# Editing a nanobody against an ArnR1-like protein

The target is an ArnR1-like winged helix-turn-helix domain-containing protein from a Desulfurococcaceae archaeon.

Target sequence: MMKRCIHDVVYDILLSITNAGRPLKSRVCLASNLPLDRCERLLKVMEEYGLIYSRIIEGRRVYVLTERGYQYMGIYESLRDIFPLHYKPT

Starting nanobody, numbered sequentially rather than by an antibody scheme: QVQLQESGGGLVQPGGSLRLSCAASGRTFNAVANSWFRQAPGKEREFVAVATRSTDYTFYADSVQGRFTVSRDDAKNTVYLQMNSLKPEDTAVYYCAILYEPSPRDYEDYWGQGTQVTVSA

The predicted pose of the binder on its target:
């Protein structure tokens, strides 16, 4: 049995930000499948480590991937290609 | 201080090809990411492709994977989007965007005005 590890959750968040036209915190956290308080804490850590950056646009917080965020996605996808483990959504 | 100009849009038949260009002018910056987005009428803007400078990773939206290719020509300070096997669903205004990091953890993004791509018989 395989649950999402932290790297799977981080990848899912980065992908949702990449694909969103307007990656608001609420949209990103909904896509993360985490409780909101846990998602908010994770987003803060991801920003502290430089994977994402946020700006205030029209009074709402919007996220943007950094180069390190894109690098993270690429490394994750490369690992998945080498060893294709499939987690099960819970 | 950085200006982006897209070009290469137009009308093309299904199955055809176009190459979009995005030329940056003004100060020369080391962009950390060069992206393409598109917006069809009545839809939200959507991601198309990104090239990163320092990692050689590229990413594509699922809808364009295998058909579109993003590339850079650093000597010309220009980013390209090669679009092959075009479909009517690809009809949109295409925007380029550049992300800069002028000082550590200080990010700026710049957007072009857009170029229309229309795919129709």
């Amino acid at each position: 049995m395989m649950k999402r590890c932290i790297h799977d959750v981080v990848y899912d968040i980065l992908l949702s930000i990449t694909n969103a036209g307007r990656p608001l915190k609420s949209r990103v956290c909904l896509a993360s499948n985490l409780p909101l308080d846990r998602c908010e804490r994770l987003l803060k850590v991801m920003e502290e480590y430089g994977l994402i950056y946020s700006r205030i646009i029209e009074g709402r917080r919007v996220y943007v991937l950094t180069e390190r965020g894109y690098q993270y996605m690429g490394i994750y996808e490369s690992l998945r290609d080498i060893f294709p483990l499939h987690y099960k959504p819970t | 201080q950085v200006q982006l100009q897209e070009s290469g849009g137009g009308l093309v038949q299904p199955g055809g090809s176009l190459r979009l260009s995005c030329a940056a002018s003004g100060r020369t910056f080391n962009a950390v990411a060069n992206s393409w987005f598109r917006q069809a009428p009545g839809k939200e803007r959507e991601f198309v492709a990104v090239a990163t400078r320092s990692t050689d990773y590229t990413f594509y939206a699922d809808s364009v994977q295998g058909r579109f290719t993003v590339s850079r020509d650093d000597a010309k300070n220009t980013v390209y989007l090669q679009m092959n096997s075009l479909k009517p669903e690809d009809t949109a205004v295409y925007y380029c965007a550049i992300l800069y990091e002028p000082s550590p953890r200080d990010y700026e993004d710049y957007w072009g005005q857009g170029t229309q791509v229309t795919v129709s018989a």

All structures and outcomes here are computed predictions, untested by experiment.

## Step 1: S35L

Binder Ser35, in CDR1, only grazes target Tyr70. Would S35L be a gain or a loss for binding?

Result: Neither one, as predicted, so the starting design remains the parent sequence. Leucine also just brushes Tyr70, and its extra bulk seems to add little.

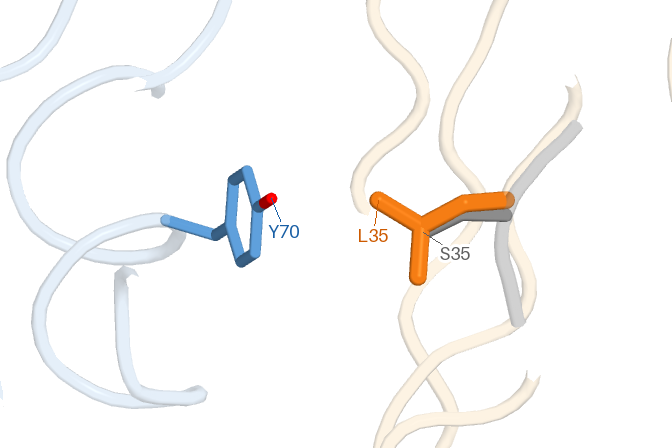
S35L beside target Tyr70, with the old side chain gray, the new one orange and target residues blue. Only one of the repeated predictions is pictured each time, with dashes for its possible hydrogen bonds; the text goes by what most predictions agree on, which may be fewer bonds.

## Step 2: F59Y

Binder Phe59, in CDR2, rests against target Tyr70, Met73, Gly74 and Glu77. Does F59Y improve binding, or is it a liability?

Result: Neither; it is predicted to be neutral and is not kept. Tyr59 lies against target Leu15 and Thr18 instead, while binder Tyr57 picks up target Tyr70 and Met73. The rings may simply be trading comparable contacts.

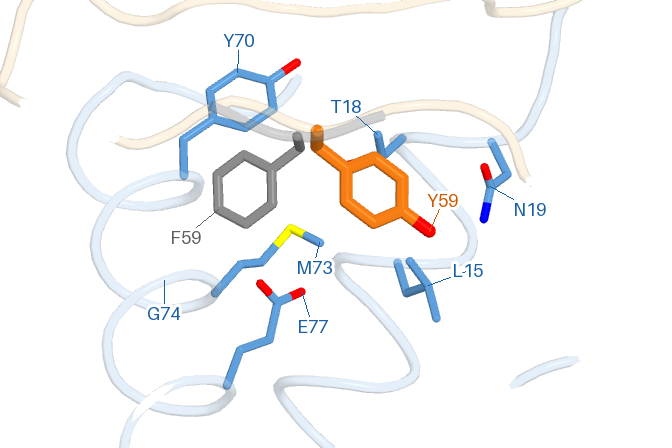
F59Y with target Leu15, Thr18, Tyr70, Met73, Gly74 and Glu77.

## Step 3: Y57T and L99F

Binder Tyr57 lies on the target helix at Gln71 and Gly74, while Leu99, in CDR3, skims target Leu65 and Thr66. Do Y57T and L99F make the association less stable?

Result: Yes, the predicted association becomes less stable, and both edits are dropped. No reliable bound arrangement emerges, so the cost of removing one ring cannot be separated from that of adding another.

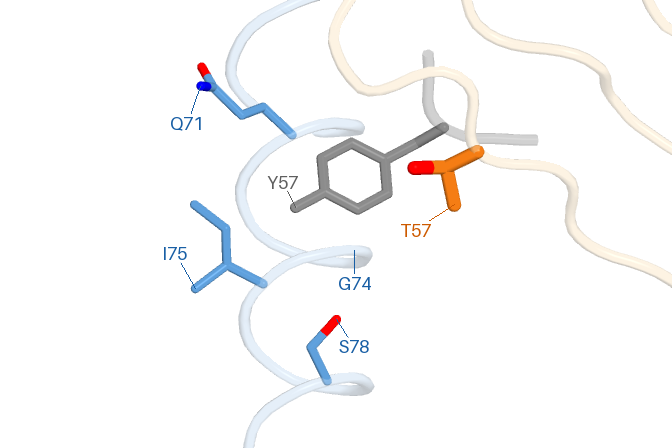
Y57T with target Gln71, Gly74, Ile75 and Ser78.

## Step 4: Y57E

Y57E replaces the binder ring covering target Gln71 and Gly74 with an acidic side chain. Does it favour binding or disfavour it?

Result: It disfavours predicted binding and is discarded. The binder's placement is uncertain. Glycine leaves a shallow patch on a helix, which a flat ring probably covers better than glutamate, and target Glu77 may repel the new charge.

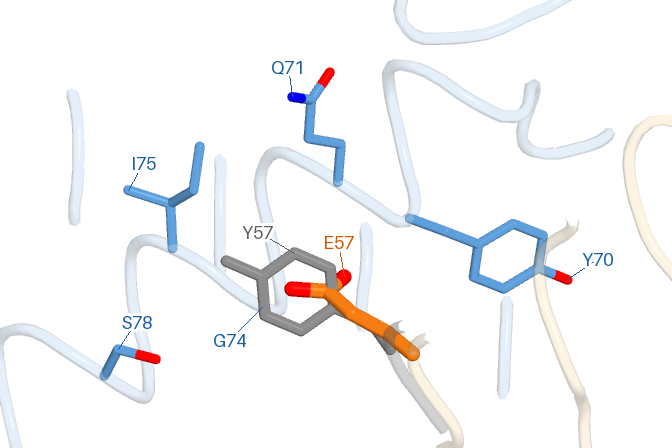
Y57E laid onto the parent's pose, near target Tyr70, Gln71 and Gly74.

## Step 5: T52R and R53K

In CDR2, binder Thr52 sits against target Tyr70, and binder Arg53 hardly reaches target Glu67. Would T52R with R53K be a gain or a loss?

Result: A predicted loss, so the parent sequence stands. There is no dependable pose to inspect. Arginine may be too long for threonine's space, though neither edit is tested alone.

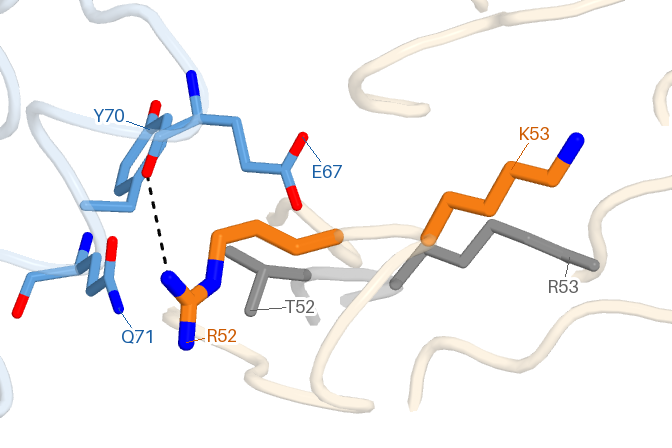
T52R and R53K with target Glu67, Tyr70 and Gln71.

## Step 6: V32E and T52M

Binder Val32, in CDR1, touches target Glu67, and binder Thr52 meets target Tyr70. Do V32E and T52M improve binding, or are they a liability?

Result: They are a predicted liability and are left behind. The complex cannot be modelled with confidence. Repulsion between glutamates and crowding by the longer methionine are both plausible causes.

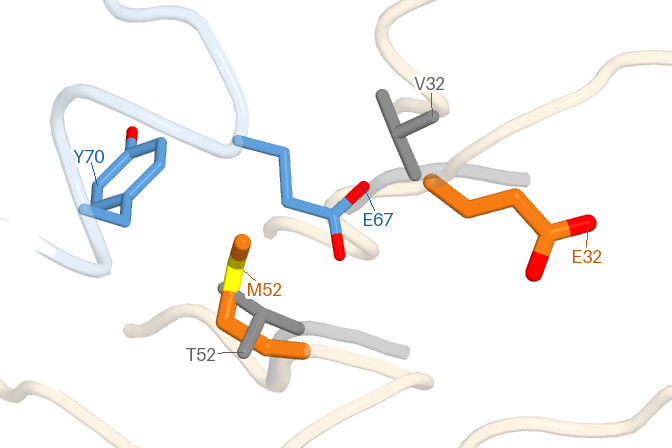
V32E and T52M with target Glu67 and Tyr70.

## Step 7: L99I and D109E

In CDR3, binder Leu99 lightly touches target Leu65 and Thr66, while binder Asp109 forms a salt bridge with target Arg55. Do L99I and D109E make the association less stable?

Result: No, the computed association becomes more stable, and both edits enter the parent sequence. Ile99 settles against Val64 on a target strand, while Glu109 has no consistent partner in this structure. Better hydrophobic packing may outweigh the missing bridge, but the credit belongs to the pair.

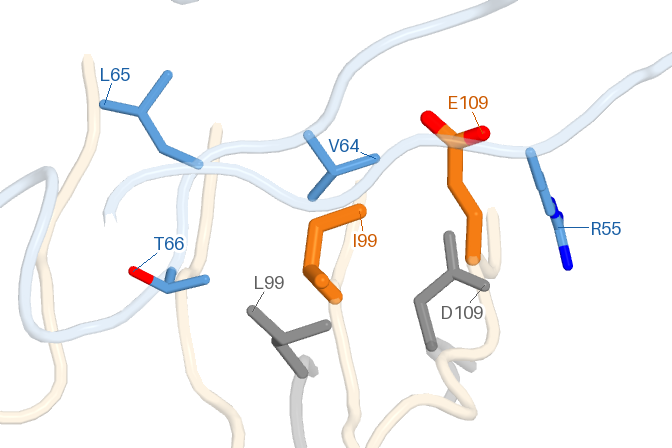
L99I and D109E with target Arg55, Val64, Leu65 and Thr66.

## Step 8: A33V and P102L

Binder Ala33, in CDR1, contacts target Tyr70, whereas Pro102, in CDR3, makes no lasting target contact. Do A33V and P102L favour binding or disfavour it?

Result: They favour it in the prediction, and both are carried forward. Val33 reaches target Glu67 as well as Tyr70, while Leu102 remains unengaged. Binder Thr52 and the backbone of binder Arg53 now engage Glu67 too, and binder Arg105 hydrogen-bonds to the backbone of target Glu48. Valine may fill spare room, and losing proline may let CDR3 adjust; their shares are unknown.

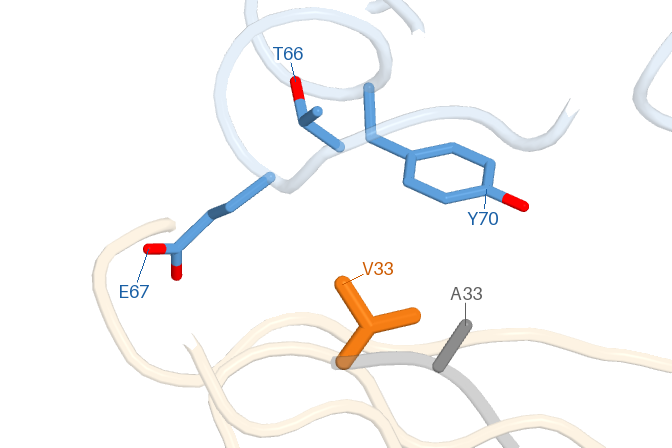
A33V with target Thr66, Glu67 and Tyr70.

## Step 9: R53K and T55L

Binder Arg53 hydrogen-bonds through its backbone to target Glu67, and binder Thr55 leans on target Gln71. Would R53K with T55L be a gain or a loss?

Result: Neither one is predicted, and the parent sequence is unchanged. Lys53 keeps the backbone bond, and Leu55 touches both Glu67 and Gln71. Binder Tyr57 gains target Tyr70 and Glu77 but leaves Ile75, while binder Phe59 leaves Tyr70. These exchanges may cancel out.

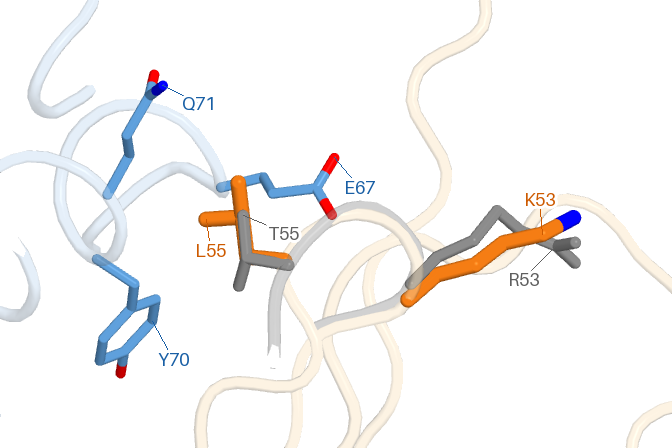
R53K and T55L with target Glu67, Tyr70 and Gln71.

## Step 10: R105T and Y107L

In CDR3, binder Arg105 touches target Glu48 and hydrogen-bonds to its backbone. Binder Tyr107 rests on target Tyr53 and Thr66, its backbone bonding to target Arg55. Do R105T and Y107L improve binding, or are they a liability?

Result: They are a liability for predicted binding and are not kept. Leu107 retains the packing partners, but the bonds to Glu48 and Arg55 disappear, as does one from binder Glu109 to target Tyr53. Threonine is probably too short to reach, and leucine may replace the ring imperfectly.

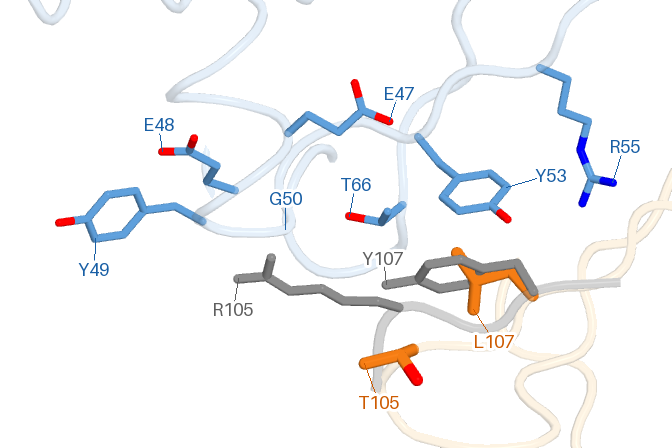
R105T and Y107L with target Glu48, Tyr53, Arg55 and Thr66.

## Step 11: F29G

Binder Phe29, in CDR1, has no persistent contact with the target. Does removing its side chain with F29G make the association less stable?

Result: No, the modelled association becomes more stable, and Gly29 joins the parent sequence. It has no target partner either, so direct contacts do not explain the gain. Elsewhere, binder Arg45 bonds to the backbone of target Gly21, binder Tyr57 gains target Tyr70 and Met73, and some other contacts lapse. A more flexible loop might let the binder seat differently.

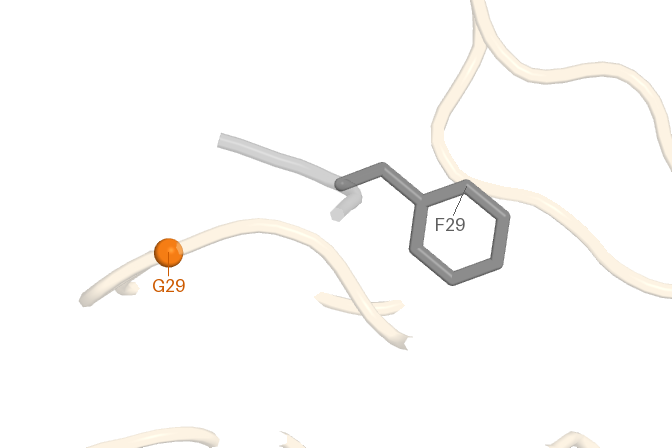
F29G, with the old binder laid onto the new pose and no target residue near enough to draw.

## Step 12: R105K

Binder Arg105 donates a hydrogen bond to the backbone of target Glu48. Does R105K favour binding or disfavour it?

Result: Neither, it seems from the prediction, and arginine stays. Lysine makes the same bond, suggesting that either long, positively charged donor can serve.

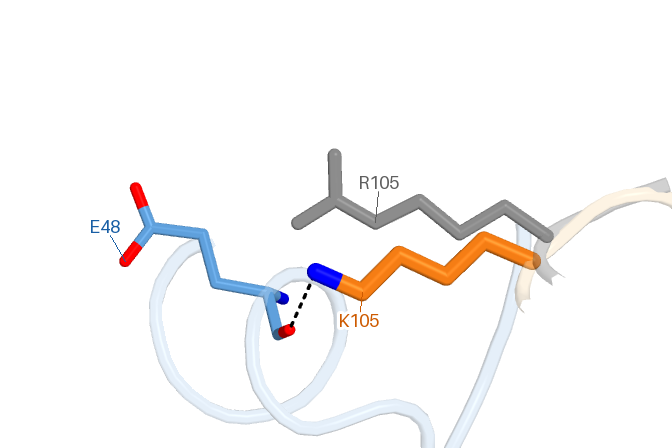
R105K beside target Glu48.

## Step 13: T52V and Y107K

Binder Thr52 contacts target Glu67 and Tyr70, and binder Tyr107 covers target Tyr53 and Thr66, with a backbone bond to Arg55. Would T52V with Y107K be a gain or a loss?

Result: A large predicted loss, and both edits are dropped. The new residues keep their packing partners, and binder Glu101 gains a bond to the backbone of target Glu67. However, binder positions 45, 53, 105 and 107 lose their hydrogen bonds to the target. Lysine may sit poorly near the positive Arg55, or threonine's hydroxyl may help shape CDR2.

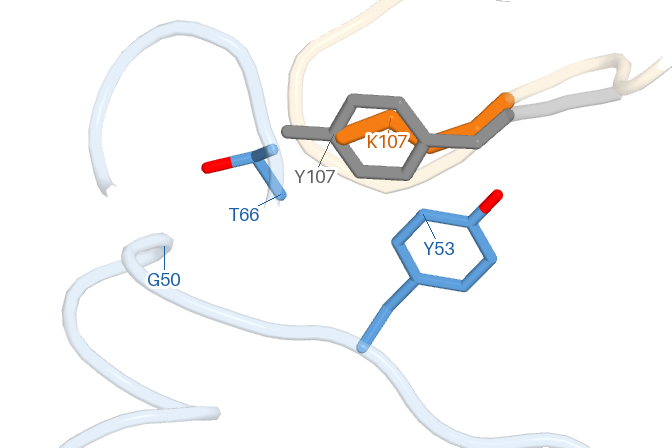
Y107K with target Gly50, Tyr53 and Thr66.

## Step 14: V32I and I99Y

Binder Val32 touches target Glu67, and binder Ile99 now lies against target Tyr53. Do V32I and I99Y improve binding, or are they a liability?

Result: They are a computed liability, so the parent sequence holds. Ile32 adds target Tyr53, Tyr99 meets target Val64 instead, and the binder shifts. Despite some new CDR2 contacts, binder Val33 and Thr52 lose Glu67, and binder Arg45 loses target Gly21. The added bulk probably unsettles the fit.

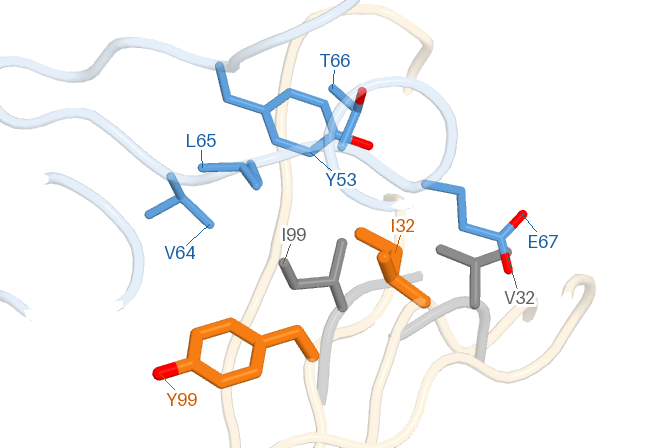
V32I and I99Y with target Tyr53, Val64 and Glu67.

## Step 15: V50Y and Y107V

Binder Val50, in CDR2, presses against target Tyr70, while binder Tyr107 engages target Tyr53, Arg55 and Thr66. Do V50Y and Y107V make the association less stable?

Result: Yes, it is predicted to be far less stable, and neither edit is kept. No trustworthy pose is found. Tyr50 could crowd target Tyr70, and Val107 could leave a gap where the ring sat.

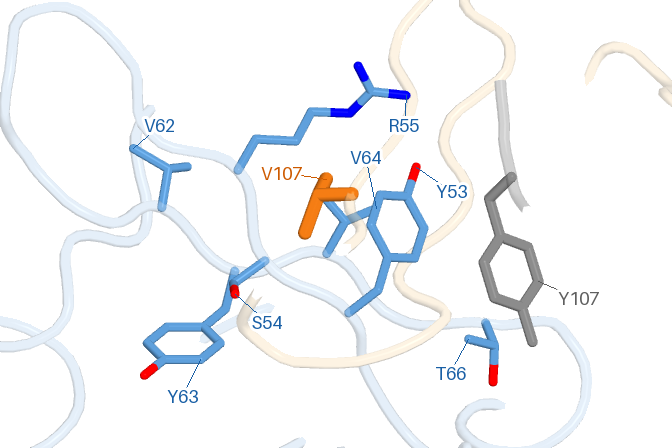
Y107V laid onto the parent's pose, near target Tyr53, Arg55, Val64 and Thr66.

## Step 16: Y57F and R105K

Binder Tyr57 spans target Tyr70, Met73, Gly74 and Glu77, hydrogen-bonding to the last. Binder Arg105 bonds to the backbone of target Glu48. Do Y57F and R105K favour binding or disfavour it?

Result: They disfavour predicted binding and are discarded. Lys105 keeps its bond, but Phe57 loses Met73 and Glu77. Since R105K alone is neutral on this parent sequence, the missing tyrosine hydroxyl is the likely cause.

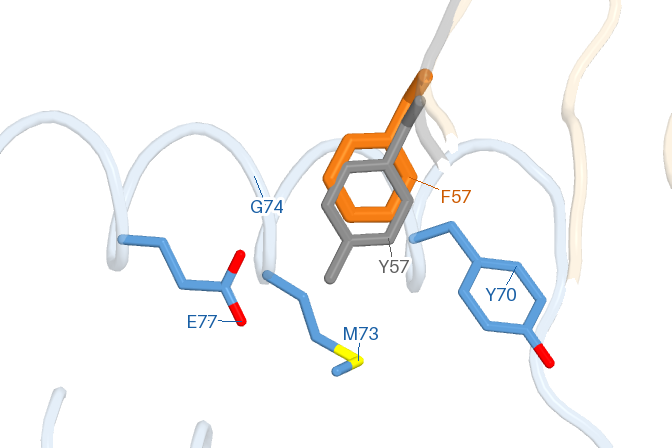
Y57F with target Tyr70, Met73, Gly74 and Glu77.

## The design with F29G, A33V, L99I, P102L and D109E

The best design carries the edits from steps 7, 8 and 11. It is predicted to bind far better than the start, with moderate confidence in its interface.

Final sequence: QVQLQESGGGLVQPGGSLRLSCAASGRTGNAVVNSWFRQAPGKEREFVAVATRSTDYTFYADSVQGRFTVSRDDAKNTVYLQMNSLKPEDTAVYYCAIIYELSPRDYEEYWGQGTQVTVSA

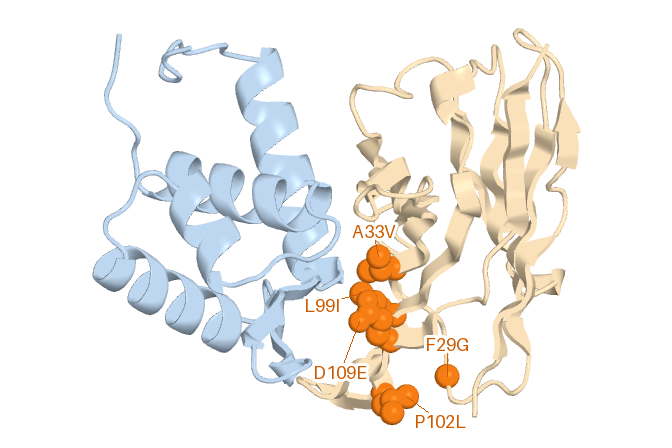
The whole final complex, with the target pale blue, the binder pale orange and side chains that differ from the start as orange spheres.

## What this target wants from a binder

Around target Glu67 and Tyr70, the predictions favour compact binder residues: Val32, Val33, Val50 and Thr52, supported by hydrogen bonds from Ser54 and the Arg53 backbone. Further along that helix, they favour tyrosine at binder position 57, offering a ring for target Gly74 and a hydroxyl for Glu77.

In CDR3, they favour Ile99 and Tyr107 against target Tyr53, and arginine or lysine at 105 to reach the backbone of target Glu48. Binder Glu109 forms a salt bridge with target Arg55 in the final model. The binder's framework, never varied, adds Glu44 against target Arg27, Arg45 against target Gly21, and Phe47 against target Thr18 and Asn19.

The predictions argue against replacing binder Tyr57 or Tyr107, shortening position 105 to threonine, or adding bulk at 32, 50, 52 and 99. Most of these warnings come from paired edits, so they are less certain for any single position.